Tuning a minibinder against a DUF3168 protein

A valine on a strand near the target's C-terminus lies beneath two helices of the binder, in a site that extends to neighbouring loops and helices. The target is a DUF3168 domain-containing protein from Mobiluncus, and the binder is a helical minibinder of 79 residues. Every structure and binding effect described here is computed rather than measured.

Target sequence: MFTLEPARETARNLNTIFTRTQTRAIATLDPTEVTPGVHANRVIALVTAPDYTFTGTSVFEAEWEIWLIAPGAQDIETAWETLETTLEVFRQTYQVTQVKSATYQPANGASFPALICSFETVHTTNQ

Starting binder: SSEEEAERLIERLRRARTIDELRDLLEQIRRAGGRDPEILIRAFQAINEIAQREGNLPGEYLELQREAIDLIAAAERAQ

Backbone model:
């Protein structure tokens, strides 16, 4: 499946670097994990479905917008510092082309400060 | 033969120690088998194996992967 395996790989790659650098962050495809994760004082890297562009018969680019969502903090400066630290680790793995400030609003809870990180990965349709 | 040369170059690619070496070997593979997308796909897969083994080092592997994908697309268009 074009969406599922690249997204799983992206989350796995991020979790590898977060663990290796001892960064308090977890990547997940499951939005229901965001609120518990931020309450456990972790940044959540929410991996969403990418956009695909076929550049050949058996090759494509995936275009990502991945949310870095801050844990609850008493002040905004601490939240921004946490997001910036996590972004610097994220950038070790992926060539981020754009970062946008955002607010993550789960369906039934408090909102959290966030960064939306844009980057591209390349894949073949054959595994 | 050209096929045997490409196979030797792919094996050297799997053993490469630097990004510059990987890039140079990818160019050599392109020249040896450059109109055959299957050879270039195998080179891309070897680069992916190295990137996964190294634990997603800085984004230099992403640039190399992109270069390989562009070569595959060009080879497919030439078919």
């Amino acid at each position: 499946m074009f969406t599922l395996e690249p997204a799983r790989e992206t989350a796995r790659n991020l979790n590898t670097i977060f663990t290796r650098t001892q960064t308090r962050a977890i990547a997940t495809l499951d939005p229901t994990e965001v609120t518990p994760g931020v309450h456990a004082n972790r940044v959540i890297a929410l991996v969403t479905a990418p956009d695909y562009t076929f550049t050949g018969t058996s090759v494509f680019e995936a275009e990502w917008e991945i949310w870095l969502i801050a844990p609850g903090a008493q002040d905004i400066e601490t939240a921004w510092e946490t997001l910036e630290t996590t972004l610097e680790v994220f950038r070790q793995t992926y060539q981020v082309t754009q970062v946008k400030s955002a607010t993550y609003q789960p369906a039934n809870g408090a909102s959290f400060p966030a960064l939306i990180c844009s980057f591209e990965t390349v894949h073949t349709t054959n595994q | 033969s050209s096929e045997e040369e490409a196979e030797r170059l792919i094996e050297r690619l799997r053993r490469a120690r630097t990004i510059d070496e990987l890039r140079d070997l990818l160019e050599q593979i392109r020249r040896a088998g450059g109109r055959d997308p299957e050879i270039l796909i195998r080179a891309f897969q070897a680069i992916n194996e190295i990137a996964q083994r190294e634990g997603n080092l800085p984004g230099e592997y992403l640039e190399l992967q992109r270069e390989a994908i562009d070569l595959i697309a060009a080879a497919e268009r030439a078919q």

Each mutant is made from, and compared with, the parent sequence, meaning the best design so far. Mutations always refer to the binder.

The F44L+L57P+R66E mutant is predicted to bind far more weakly than the parent sequence. In the parent, binder F44 rests on target V122, H123 and T124, binder L57 grazes target Q92 and T93, and binder R66 forms salt bridges with target E61 and E120. The mutant has no reliable placement. Glutamate may be repelled by those acids, but the three mutations cannot be separated.

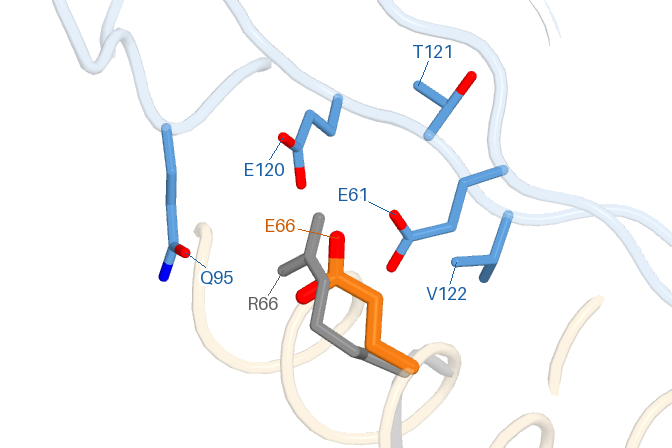
R66E overlaid on the parent pose near target E61, E120 and V122, with the old side chain gray, the new one orange and target residues blue. Dashes in these pictures mark polar contacts in a single prediction; a bond that most other predictions lack is treated as absent in the text.

When I72S is applied, binding should weaken sharply. Binder I72, on helix 4, lies against target V59, and with serine the model finds no convincing complex. A small hydroxyl side chain probably cannot replace that nonpolar cover.

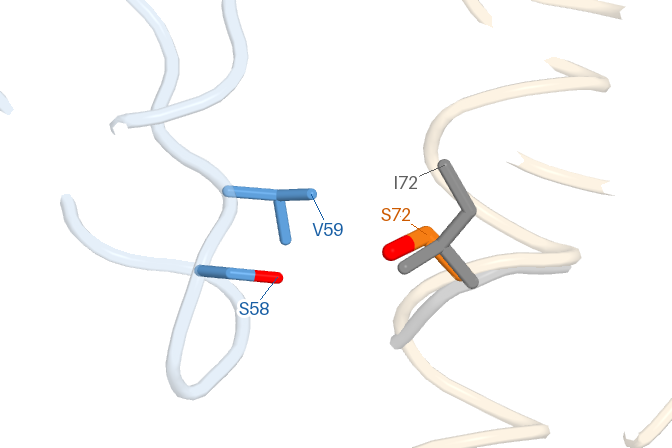
I72S overlaid on the parent pose beside target S58 and V59.

With G55Y in place, predicted binding stays about level. The binder's loop glycine makes a backbone hydrogen bond to target R20, whereas tyrosine leans on target T16 and R20. The new packing may simply offset the lost bond, and the parent keeps glycine.

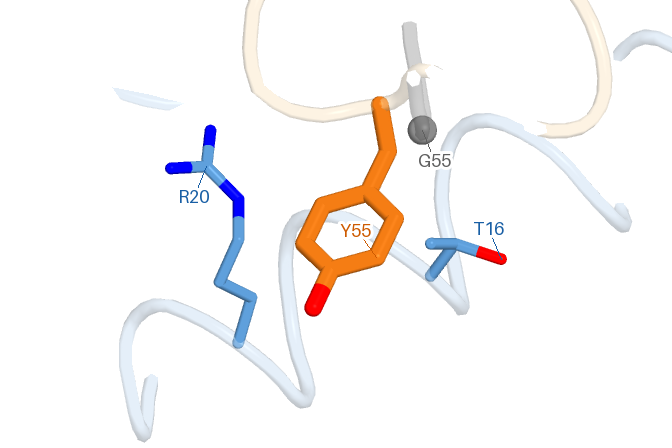
G55Y beside target T16 and R20.

Q65I seems to hurt modelled binding badly. Binder Q65, on helix 4, only brushes target V122, yet the isoleucine mutant cannot be placed with confidence. So slight a contact does not explain the loss.

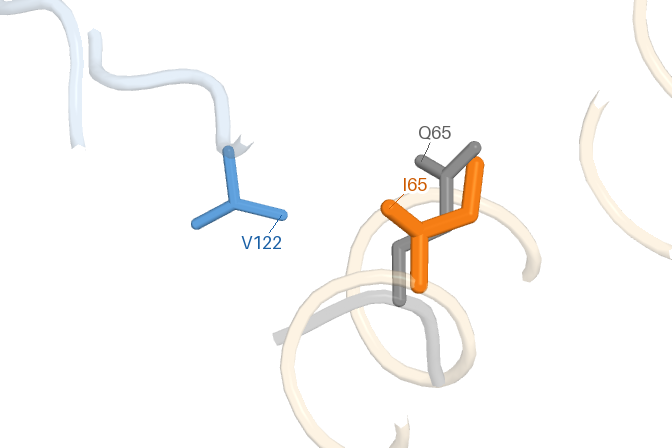
Q65I beside target V122.

The L57D mutant is expected to be a far weaker binder than the parent sequence. The binder's loop leucine has only glancing contact with target Q92 and T93, but aspartate leaves the binding mode uncertain. The leucine may help shape the loop, or its surroundings may disfavor a charge.

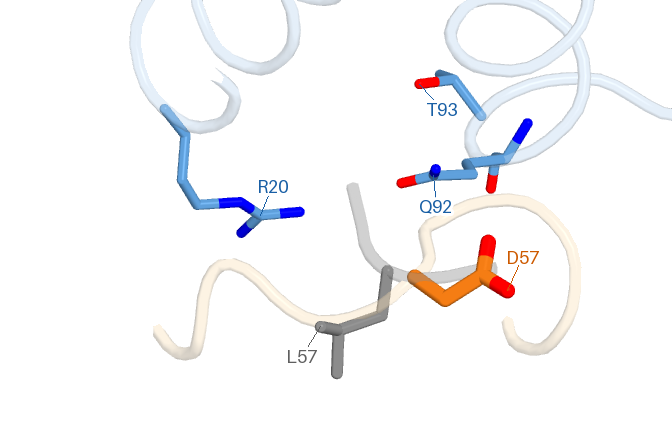
L57D overlaid on the parent pose near target R20, Q92 and T93.

When L57E is applied, the hold on the target should weaken. Again an acid replaces the leucine near target Q92 and T93, and no dependable complex emerges. The penalty is milder than with aspartate, perhaps because the longer side chain lets its charge reach water.

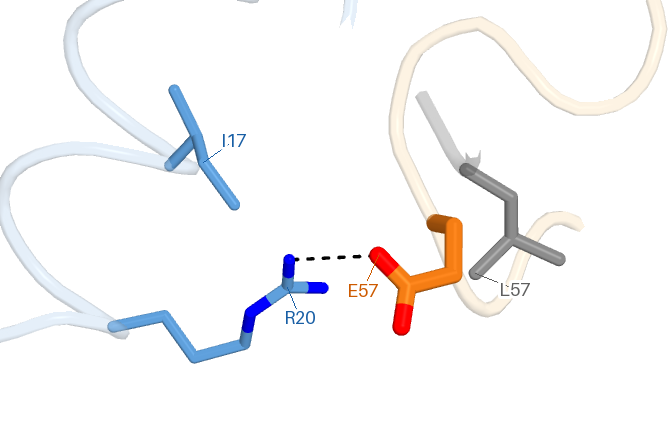
L57E near target I17 and R20.

With R31S+F44H+L57F in place, computed binding falls. Binder R31, on helix 2, has no lasting target contact, while binder F44 covers target V122 through T124 and binder L57 skims the surface. Histidine may be too polar for the F44 patch, but the mutant's placement is uncertain and no single mutation can be blamed.

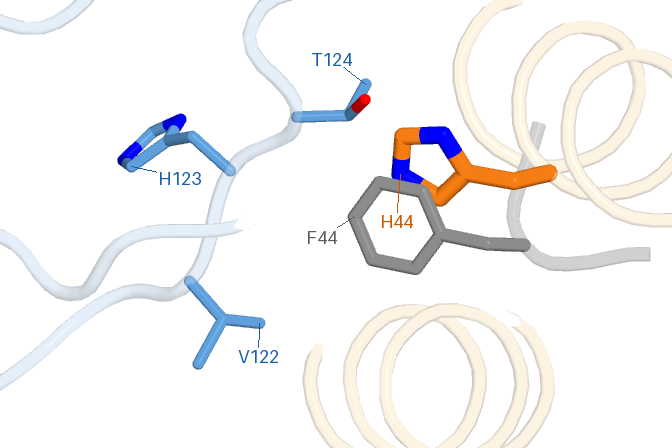
F44H beside target V122, H123 and T124.

R66Y seems to matter little for predicted binding. Tyrosine gives up the salt bridges to target E61 and E120, but hydrogen-bonds to the E120 side chain and keeps the contacts with the E120 backbone and target V122. Binder L57 also settles against target Q92. A positive charge thus appears dispensable here, though the parent retains arginine.

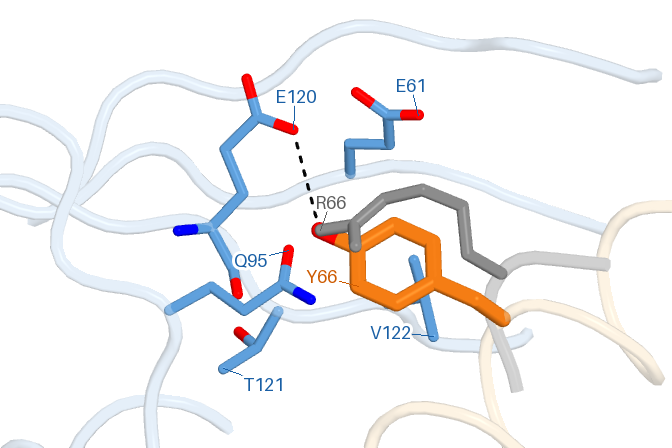
R66Y near target E61, E120 and V122.

The Q52N mutant is predicted to bind more strongly than the parent sequence. Glutamine on binder helix 3 hydrogen-bonds to target E9. Asparagine keeps that bond, packs against E9 and also bonds to target N13. Elsewhere, binder E54 gains a salt bridge to target R20, and binder L57 and L62 meet target Q92 and T93, respectively. The shorter amide may allow a closer fit, and Q52N enters the parent sequence.

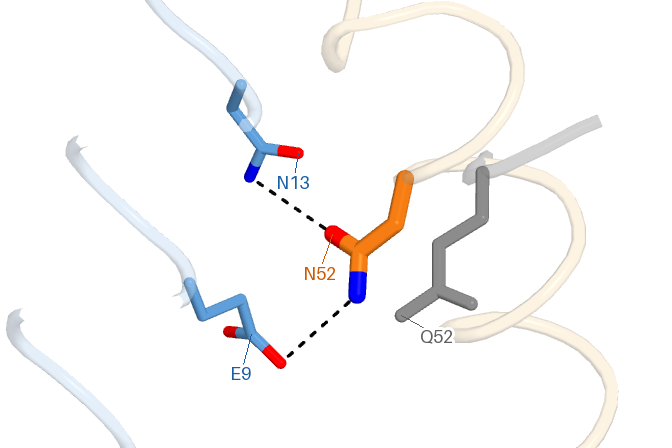
Q52N beside target E9 and N13.

When L62F is applied, binding should remain much the same. Leucine on binder helix 4 touches target T93 and Y94, whereas phenylalanine reaches target E120 and T121, and binder N56 picks up contact with target T93. This looks like an even trade, and leucine stays.

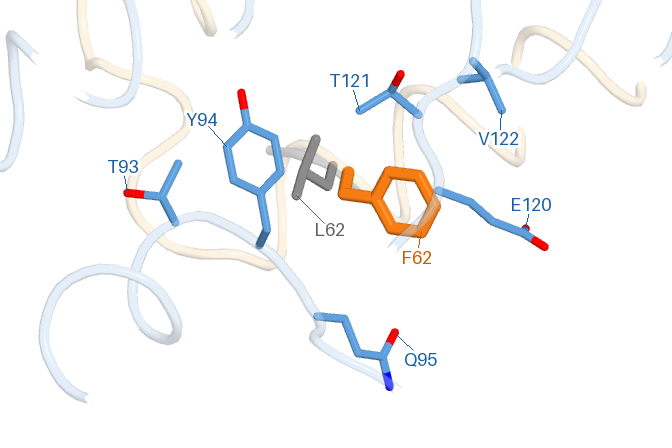
L62F among target T93, Y94, E120 and T121.

With E54K+L62Y+E76H in place, modelled binding falls steeply. In the parent, binder E54 pairs with target R20, binder L62 touches target T93 and Y94, and binder E76 hydrogen-bonds to the target loop at T57 and S58. The mutant has no trustworthy pose. Charge reversal beside the arginine and loss of the loop bonds are both plausible causes.

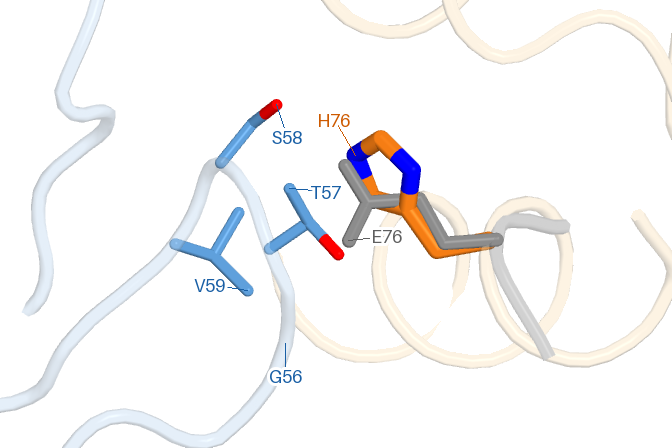
E76H overlaid on the parent pose beside target G56 through V59.

E76N alone seems to hurt predicted binding severely. Glutamate on binder helix 4 bonds to the backbone of target T57 and S58 and to the S58 side chain, while asparagine yields no well-defined complex. A carboxylate is a good acceptor for backbone NH and hydroxyl groups, and the shorter, neutral amide probably lacks the reach or the charge.

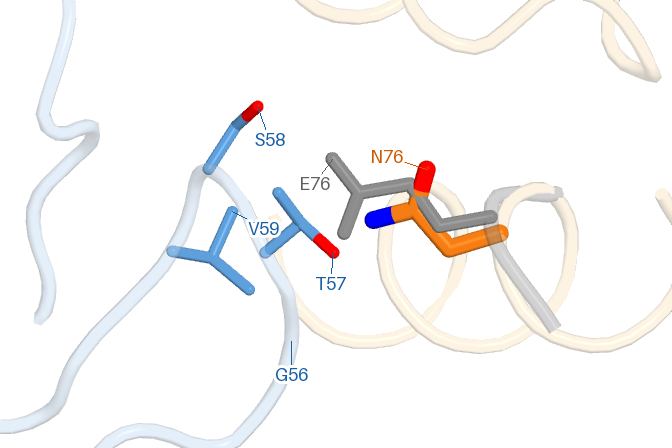
E76N overlaid on the parent pose beside target G56 through V59.

The F44T mutant is computed to be a weaker binder than the parent sequence. The ring on binder helix 3 spans target V122, H123 and T124, but threonine scarcely reaches T124. The binder shifts: its N48 loses a hydrogen bond to target E9, and its N52 loses packing on E9 and the bond to target N13. The broad ring seems to help seat the whole helix.

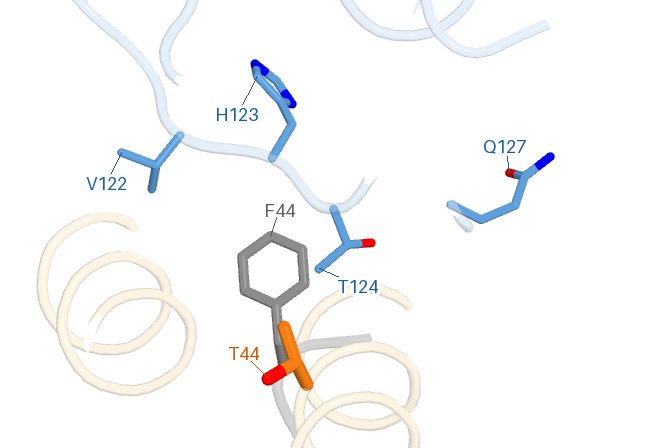
F44T beside target V122, H123 and T124.

When E4A+P58N+I69A is applied, binding should strengthen greatly. Binder position 4 has no steady target contact before or after. Neither does the loop proline, but its replacement, N58, hydrogen-bonds to the backbone of target R91 and Q92, pairs backbone to backbone with target T93, and lies along T93, Y94 and Q95. Binder A69 keeps contact with target V59 while giving up V122 and H123.

The pose shifts, bringing binder L57 into a backbone bond with target T93 and against Y94, and binder L62 onto target Q95. Their previous packing is lost, as is the salt bridge from binder E54 to target R20. Replacing proline frees a backbone NH, and alanine may make room for the shift, but neither effect is isolated. All three mutations are carried forward.

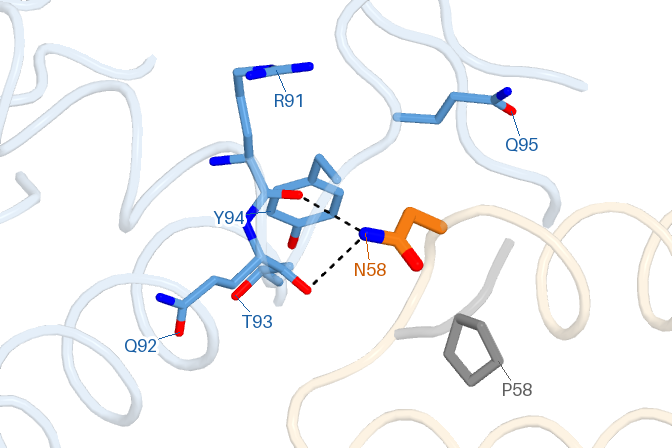
P58N near target R91 through Q95, with the old binder overlaid on the new pose.

With E76F in place, expected binding drops sharply. The parent's glutamate still bonds to target T57 and S58, and the mutant cannot be positioned reliably. A phenyl ring cannot make those bonds, so this result, like E76N, suggests that the loop favors a carboxylate.

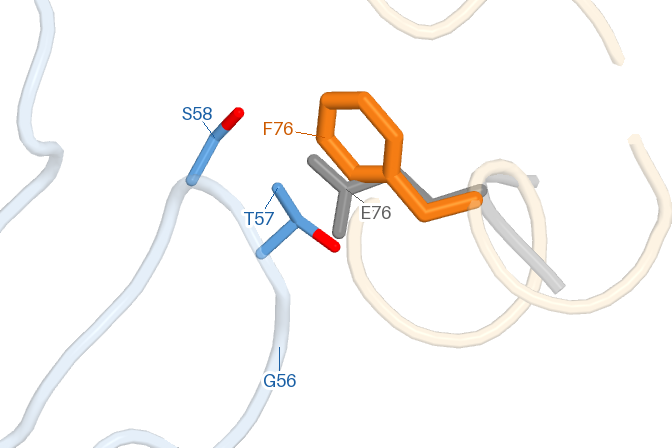
E76F overlaid on the parent pose beside target G56, T57 and S58.

G55L seems to help predicted binding. Glycine now only skirts target R20, Q92 and T93, whereas leucine nestles against N13, T16 and I17 on a target helix and makes a backbone hydrogen bond to target T93. Binder N48 and N52 lose their bonds to target E9, and binder N58 loses its backbone pairing with target T93, but the added packing apparently outweighs this. The earlier tyrosine was tested in a different parent, so either shape or context may explain the contrast. G55L is kept.

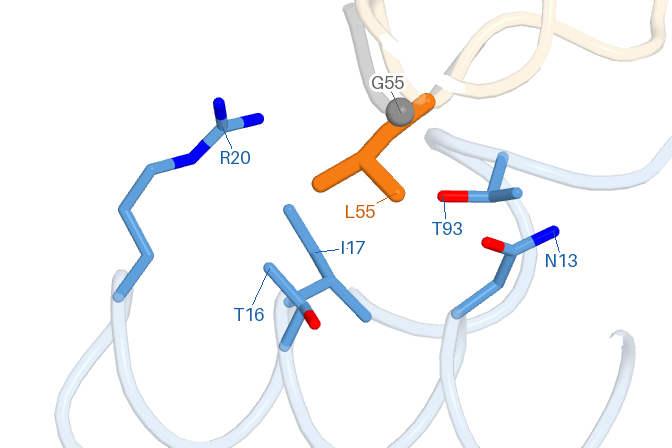
G55L among target N13, T16, I17, R20 and T93.

The best design is E4A+Q52N+G55L+P58N+I69A, which is predicted to bind far better than the starting binder and has a confidently modelled interface.

Final binder: SSEAEAERLIERLRRARTIDELRDLLEQIRRAGGRDPEILIRAFQAINEIANRELNLNGEYLELQREAADLIAAAERAQ

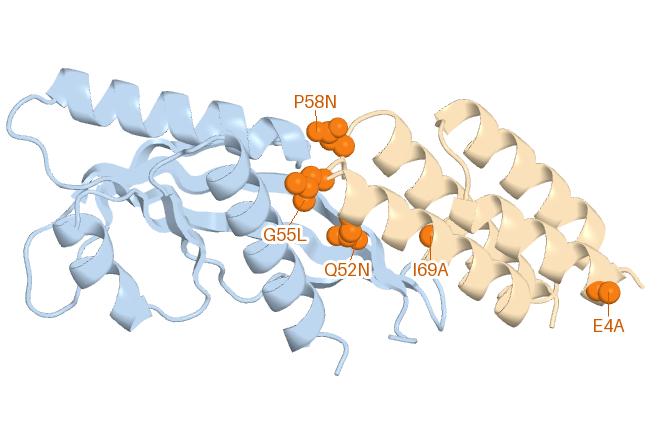
The final complex, with the target pale blue, the binder pale orange and side chains that differ from the start as orange spheres.

Along the target's strands and the adjoining loop, the predictions favor three binder anchors: phenylalanine at 44 over target V122 through T124, a nonpolar side chain such as isoleucine at 72 on target V59, and glutamate at 76 for target T57 and S58. Toward the target's helices, they favor a short amide at binder 52 beside target E9 and N13, and leucine at binder 55 against target N13, T16 and I17. They also favor a binder loop that bonds to the backbone of target R91 through T93, although asparagine at 58 and alanine at 69 are supported only as part of a combination.

Binder positions 62 and 66 accept phenylalanine and tyrosine, respectively, without predicted gain. The changes to avoid are acids at 57, isoleucine at 65, small polar residues at 44 or 72, and loss of the carboxylate at 76.